# Side-chain changes in a nanobody against an adenylate/guanylate cyclase domain

The nanobody covers a surface of helix, strand and loop, with both charged and aromatic side chains, on an adenylate/guanylate cyclase domain-containing protein from a Rhodospirillales bacterium. All structures and binding outcomes here are computed by a model, not measured.

Target sequence: MRTLNEYFAALSEVIDRHGGAINQFQGDAMLVTFNTVTTDADHAASAVKTALGIQRVTEQRLFRGDIRLRTRCGVNTGKIVSGAIGTTDRLLYTVHGDEVNIAARLEQLNKEYGSYVLVTEQTAQAAGSDFTFDVVGEVTVRGRAAPTCVMTVKAE

Starting nanobody: QVQLVESGGGLVQPGGSLRLSCAASGITGPITAMGWYRQAPGKQRELVARSPRRLAPVYADSVKGRFTISRDNDKSTVYLQMNSLKPEDTAVYYCNIEVADDASSIDVVSWGQGTQVTVSS

A model of the two together, with the target as the first chain:
Amino acid sequence: MRTLNEYFAALSEVIDRHGGAINQFQGDAMLVTFNTVTTDADHAASAVKTALGIQRVTEQRLFRGDIRLRTRCGVNTGKIVSGAIGTTDRLLYTVHGDEVNIAARLEQLNKEYGSYVLVTEQTAQAAGSDFTFDVVGEVTVRGRAAPTCVMTVKAE
Amino acid sequence: QVQLVESGGGLVQPGGSLRLSCAASGITGPITAMGWYRQAPGKQRELVARSPRRLAPVYADSVKGRFTISRDNDKSTVYLQMNSLKPEDTAVYYCNIEVADDASSIDVVSWGQGTQVTVSS
């Protein structure tokens, strides 16, 4: 438990630095959104910077003695459904949609390639030229006719 | 618990060759990558070569064209063929293994104890 607290604290610092909002946990996985709680015109770039920043932090940190942990990241860009539900004093902010599921699929797909950051083509196009992207494959999303290109990323 | 045993280090003259081996045991999940890192005295550990599961190997610029990583997945063994060795290649060489956990978004990296490579005339 202490190891996970250190891990989440380190990731949260990077996420906060780049303006991400932590939406929910699924086990030890986090869903982070950009341009949802606060406006960010460069949200794809912010997301990619966050994913790469997480890799730098986890690459240099030892957790629970000499154990090194690595975080798998999947990044997608698109329209998502969000809303606030609750009373005047308490609001629950929720995020749903196919675009969220694609990001989760990419996070898992890292295991197949032995990679730690995978992005969709849409993310690469939106993030701009400050990064180098290489195509490594495609994913087929249930209910969609065309597959989506999957790419690795490096900072310039 | 994962255990890694490196072998094949030693003393060699400049221009010579060595072949490092690393055998892994105690693995409890899918291997997503195997690799070699090195650490010279007074320097930080640096990547030499990494062989991802389904991507092309990645090499440090300083060793491209001289070193070749390969692996035998059936034996959980990774190799590093080092040719045209230079004095600046002198370091302790560590193998590592990255293992996925299906229930987790976090991979565990295990390291060997290292094998010394010395390139000296």

Numbering is sequential along each chain and follows no antibody scheme. At the start, the binder's CDR2 lies along target residues E112 to G114, and CDR1 touches target K111. CDR3 runs beside target R68 to R72 and also reaches D28, K111 and Y116. Each design is made from, and compared with, the best so far, called the working design.

## Design 1: R53K

R53K in CDR2 leaves predicted affinity about level. The binder's arginine rests against target E112 and forms a backbone hydrogen bond with target Y113. Lysine keeps that bond and loses the E112 contact, while binder R54 gains a salt bridge to E112, which may compensate. The starting nanobody remains the working design.

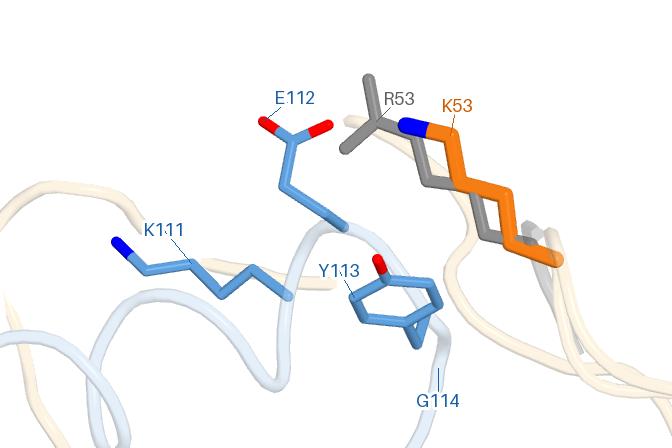
R53K near target K111 to G114, with the old side chain gray, the new one orange and target residues blue. In every panel, a dashed line is a polar contact in that particular model; some don't hold up in repeat predictions, and the text doesn't count them.

## Design 2: T32H and E98Y

With T32H in CDR1 and E98Y in CDR3, the binder is less likely to bind, by the model. Originally, T32 touches target K111 and E98 hydrogen-bonds to target Y116. The rings may crowd these sites, but the variant cannot be placed reliably and neither change can be singled out. Both are dropped.

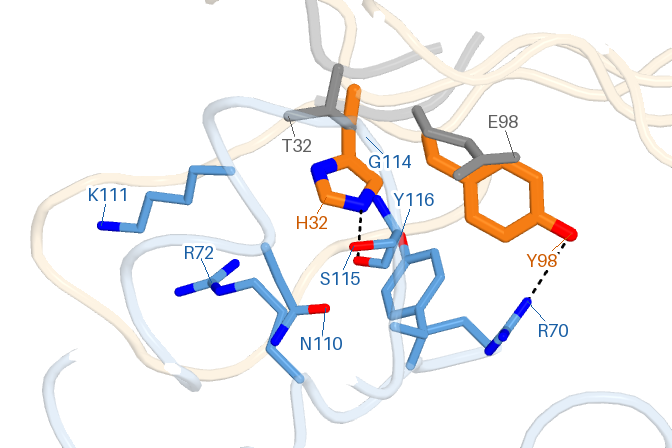
T32H and E98Y with target R70, R72, K111 and Y116.

## Design 3: R53Y

R53Y lowers predicted affinity. The model finds no dependable arrangement of the complex, so the tyrosine's contacts are unknown. A rigid, neutral ring may suit the acidic target E112 less well than arginine does, and R53 stays.

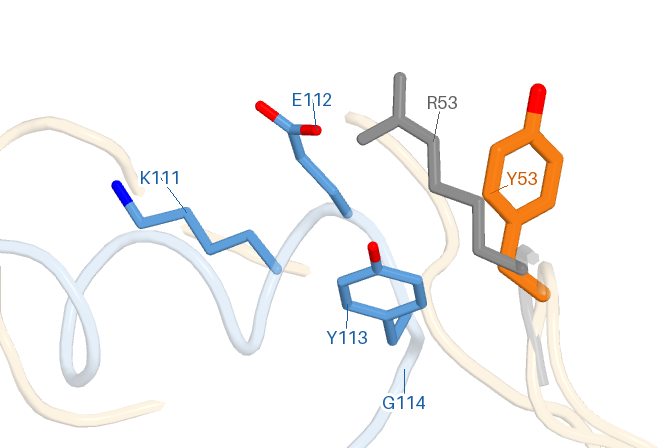
R53Y beside target E112 and Y113.

## Design 4: R53H

R53H also scores below the working design and is set aside. Its placement is again uncertain. Histidine is shorter than arginine and mostly uncharged, so the substitutions together suggest that a long, positive side chain fits best beside target E112.

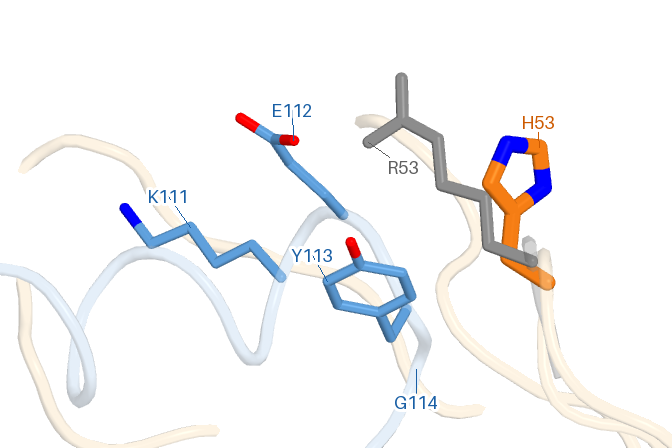
R53H with target K111, E112, Y113 and G114.

## Design 5: I106Y

Predicted affinity rises with I106Y in CDR3. Isoleucine contacts target Y7, D28 and L69. Tyrosine keeps Y7 and L69, gives up D28, reaches target L4 and adds a backbone hydrogen bond to target R72. The larger ring probably fills this mostly hydrophobic patch more fully. Y106 enters the working design.

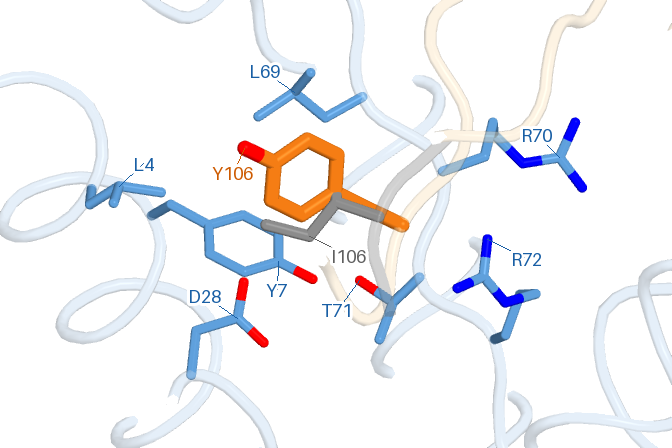
I106Y among target L4, Y7, D28, L69 and R72.

## Design 6: S105P

S105P in CDR3 scores above the working design and is carried forward. Proline retains serine's contact with target A29 and its backbone bond with target R72, but lies against target D28 instead of hydrogen-bonding to it. Binder Y106 now bonds to D28, and binder E98 gains a salt bridge to target R70. Proline may help by restraining the loop.

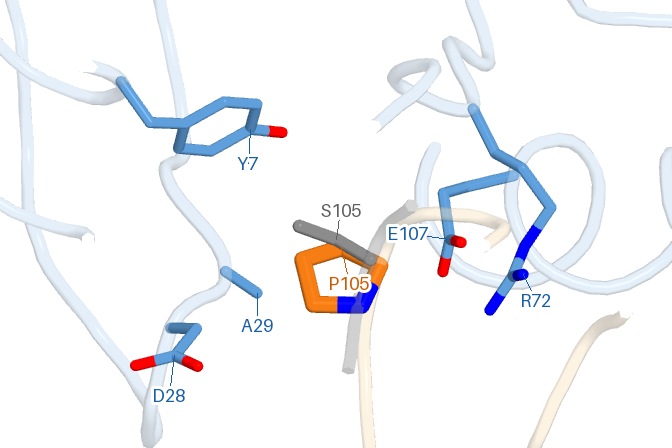
S105P next to target D28, A29 and R72.

## Design 7: D101I and D107N

Combining D101I and D107N in CDR3 gives higher predicted affinity. Binder position 101 only grazes target R72 in either form. At binder position 107, asparagine replaces aspartate's salt bridge to R72 with a hydrogen bond and close packing, while keeping the bonds to target Y116 and the R70 backbone. Binder Y106 also reaches target F8. A neutral amide appears adequate here, although the gain cannot be assigned to either change. Both are kept.

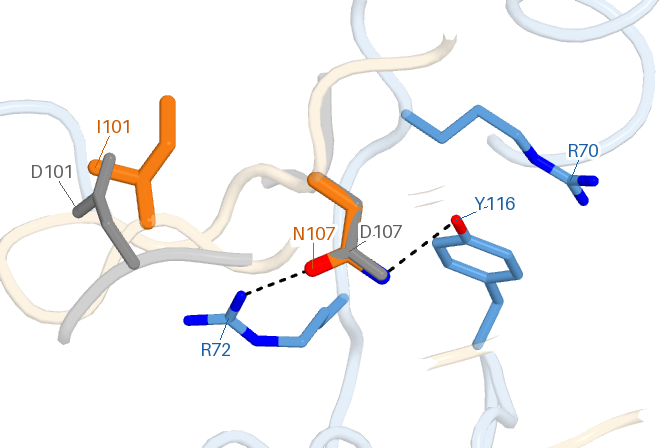
D107N and D101I with target R70, R72 and Y116.

## Design 8: L55Y and D102G

L55Y in CDR2 with D102G in CDR3 scores far below the working design. Leucine sits against target Y113 and V136, whereas tyrosine keeps Y113 but trades V136 for target S115. Glycine removes the binder's salt bridge to target K111 and may loosen the loop. Poorer hydrophobic fit is a plausible cause, but the effects are not separated. Neither change is retained.

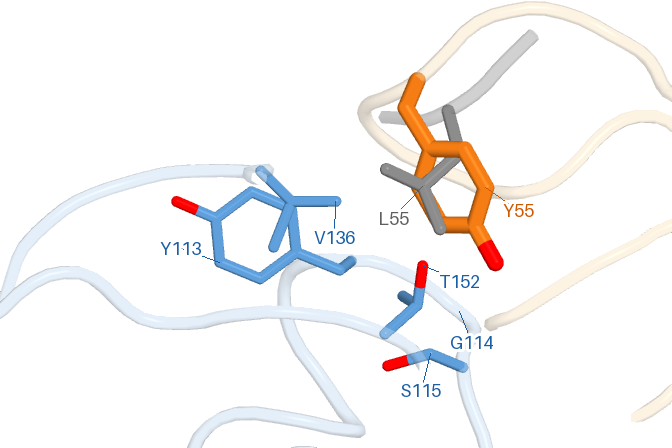
L55Y near target Y113, S115 and V136.

## Design 9: D102P, P105T and V108L

The CDR3 changes D102P, P105T and V108L make the binder more likely to bind, by the model. P102 has no lasting target contact, so the salt bridge to target K111 appears dispensable in this setting. T105 keeps proline's contacts and adds hydrogen bonds to target E107 and, through its backbone, target D28. L108 packs against target R68, which valine hardly reached, and binder S104 gains a bond to D28. These additions may outweigh the lost bridge, though credit belongs to the set. All three join the working design.

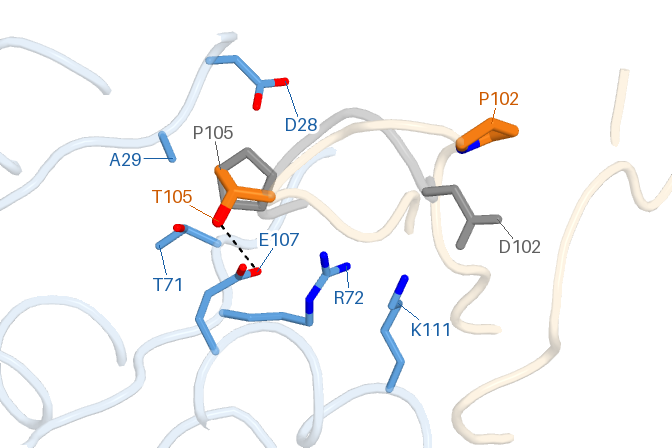
P105T and D102P with target D28, A29, R72, E107 and K111.

## Design 10: T32V

Predicted affinity falls with T32V in CDR1. Valine is similar in size to threonine but lacks the hydroxyl, and it touches target G114 instead of K111. In CDR3, S104 and T105 lose hydrogen bonds to target D28 and E107, respectively. A small shift across the interface may be responsible, and T32 stays.

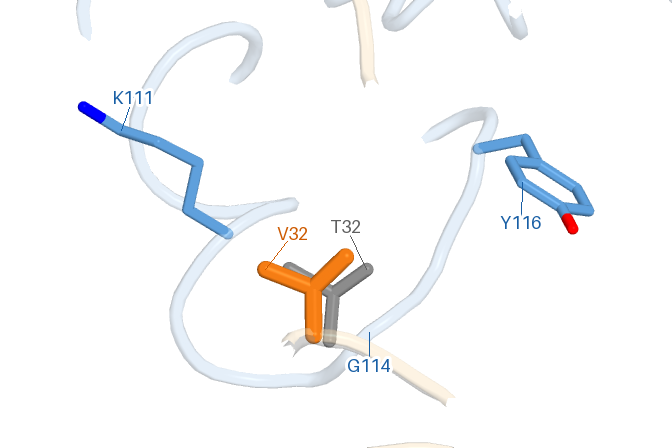
T32V near target K111, G114 and Y116.

## Design 11: E98F and T105S

E98F and T105S together sharply lower predicted affinity. The model cannot settle on a bound position, so the new contacts are unknown. Phenylalanine cannot reproduce glutamate's hydrogen bond to target Y116, while serine keeps a hydroxyl and already occupied position 105 at the start. E98F is thus the likelier cause, without being isolated. The pair is discarded.

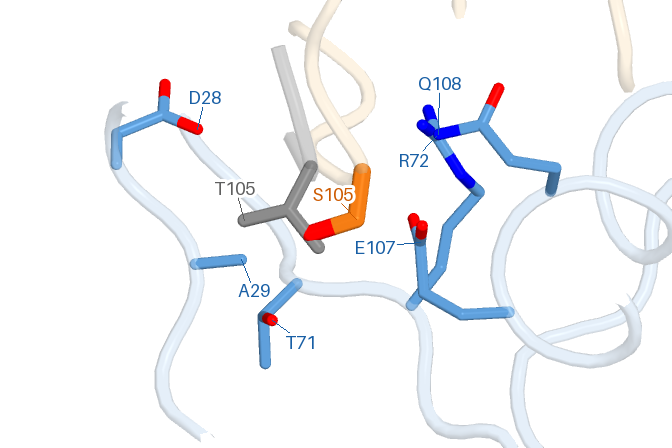
T105S laid onto the earlier design's pose, with target D28, A29, R72 and E107.

## Design 12: Y106S

Y106S scores below the working design. Tyrosine here contacts target F8, D28, L69, R70 and T71. Serine retains only L69 and the backbone bond to target R72, and binder T105 loses its bond to target E107. As with the comparison to isoleucine, this suggests that the patch rewards a large ring. Y106 is kept.

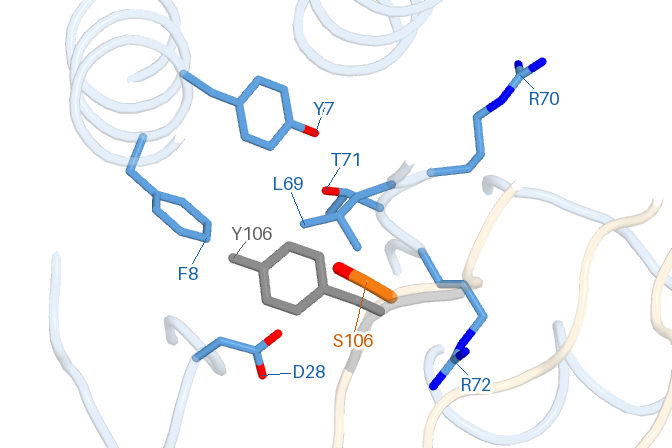
Y106S with target F8, D28 and L69 to R72.

## Design 13: R50S and N107R

With R50S in CDR2 and N107R in CDR3, the binder is much less likely to bind, by the model. No trustworthy complex emerges. Serine is probably too short for R50's hydrogen bond to the target G114 backbone, and R107 would bring positive charge near target R70 and R72. Either could matter, and neither is adopted.

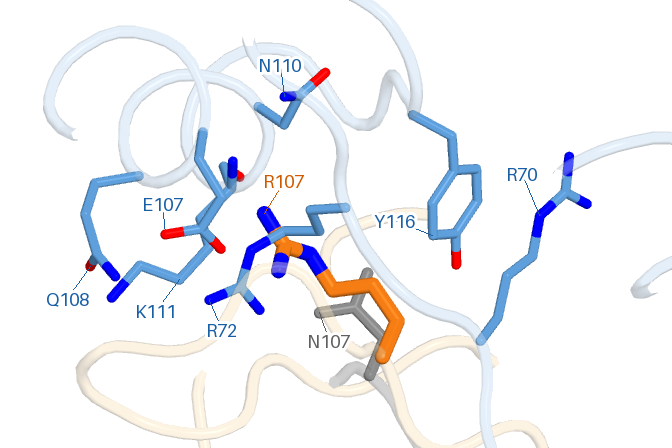
N107R laid onto the earlier design's pose, near target R70, R72 and Y116.

## Design 14: R53D, S104W and Y106S

Predicted affinity is far lower with R53D, S104W and Y106S. Aspartate replaces a salt-bridge partner of target E112 with a like charge and makes only marginal contact. W104 leans on target D28 and L69 but loses serine's hydrogen bond to D28, while S106 scarcely engages the target. Y106S alone has a smaller effect, so the other changes probably add to the loss. The working design is unchanged.

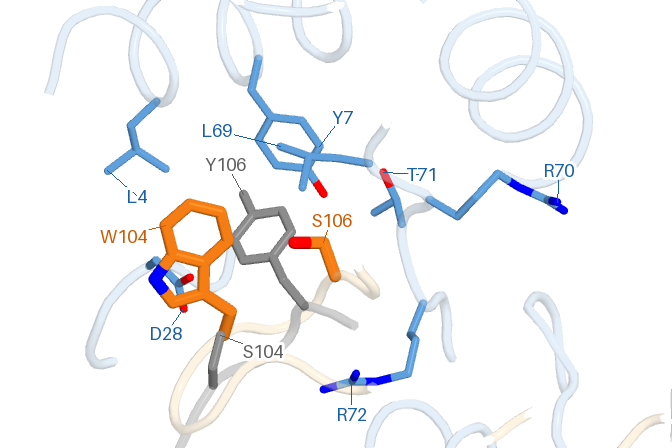
Y106S and S104W with target Y7, D28, L69 and R72.

## Design 15: T32V and R54K

T32V paired with R54K scores below the working design. Lysine keeps arginine's contacts with target E112 and Y113, apart from the salt bridge to E112. V32 touches both target K111 and G114 this time, yet binder S104 and T105 again lose their bonds to target D28 and E107. Since T32V alone gives a comparable outcome, the role of R54K is unclear. Both are dropped.

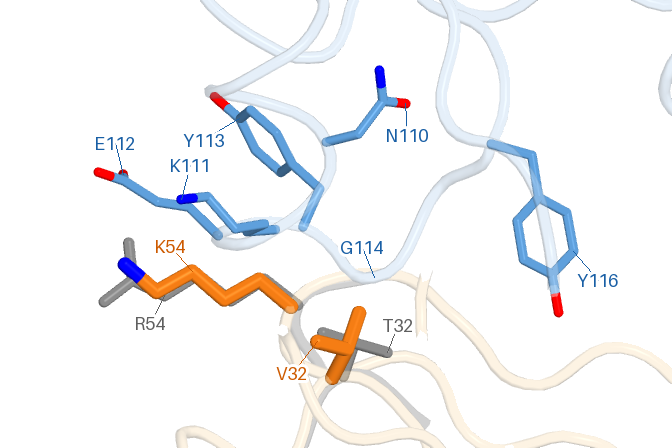
R54K and T32V near target K111 to G114.

## Design 16: E98Q and N107S

Predicted affinity falls steeply with E98Q and N107S in CDR3. Glutamine preserves glutamate's contacts with target Y116. Serine still bonds to target R70 and R72, but loses asparagine's packing against R72 and all contact with Y116. The shorter side chain may be the cause, though losing E98's charge near these arginines could also contribute. Neither change is kept.

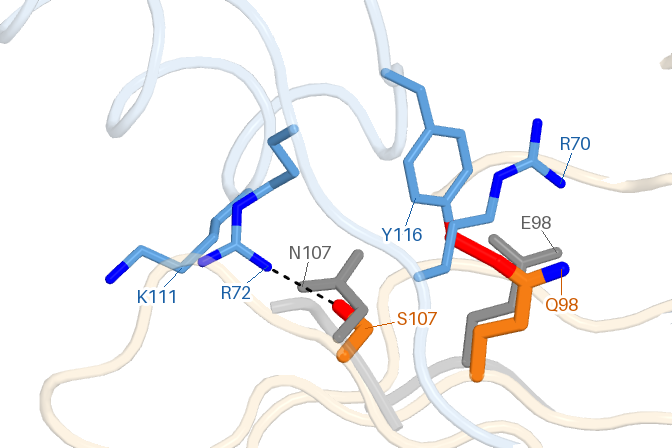
N107S and E98Q with target R70, R72 and Y116.

## Design 17: L55G

L55G in CDR2 scores far below the working design and is not adopted. Glycine loses leucine's contacts with target Y113 and V136. Binder P52 also leaves target G114, binder R53 loses its backbone bond to Y113, and framework Y37 leaves target F63. Leucine therefore appears to anchor CDR2 on this hydrophobic spot.

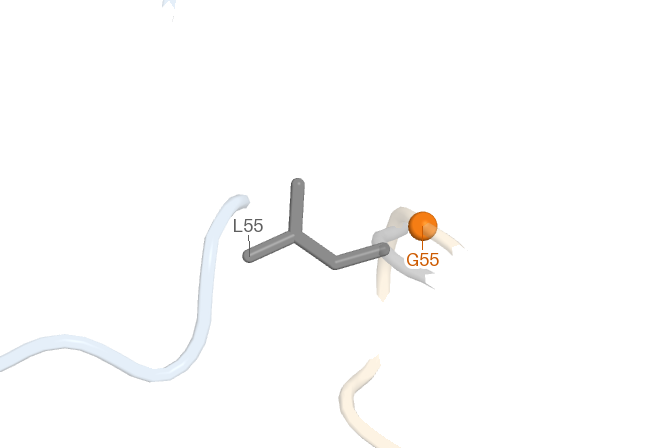
L55G, with the old binder laid onto the new pose and no target residue close enough to be drawn.

## The final design

Design 9 is the best overall, with a confidently modelled interface and predicted affinity far higher than at the start. It carries D101I, D102P, S105T, I106Y, D107N and V108L, all in CDR3.

Final nanobody: QVQLVESGGGLVQPGGSLRLSCAASGITGPITAMGWYRQAPGKQRELVARSPRRLAPVYADSVKGRFTISRDNDKSTVYLQMNSLKPEDTAVYYCNIEVAIPASTYNLVSWGQGTQVTVSS

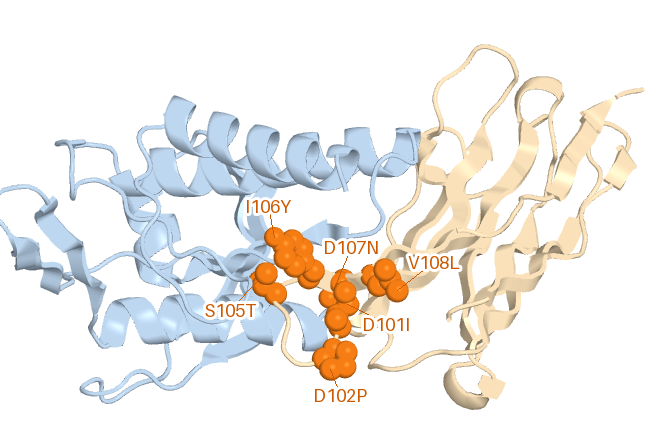
The final complex, with the target pale blue, the binder pale orange and side chains that differ from the start as orange spheres.

## What the predictions favor

In CDR3, the predictions favor tyrosine at binder position 106, against target F8 and L69, within a stretch whose backbone bonds to target R68, R70 and R72. The best design surrounds it with small hydroxyl side chains at 104 and 105, facing target D28 and E107, and asparagine at 107, linking target R72 and Y116. Binder E98 also holds Y116, although its value is never tested alone.

In CDR2, they favor leucine at 55 against target Y113 and V136, and a long, positive side chain at 53 beside target E112. The best design also keeps R50 and R54, and threonine scores above valine at CDR1 position 32.

The clearest changes to avoid are glycine at binder position 55, serine at 106, tyrosine or histidine at 53, and valine at 32. Aromatic rings at 98, serine or arginine at 107, tyrosine at 55 and aspartate at 53 are also disfavored, with less certainty because each appears only alongside other changes.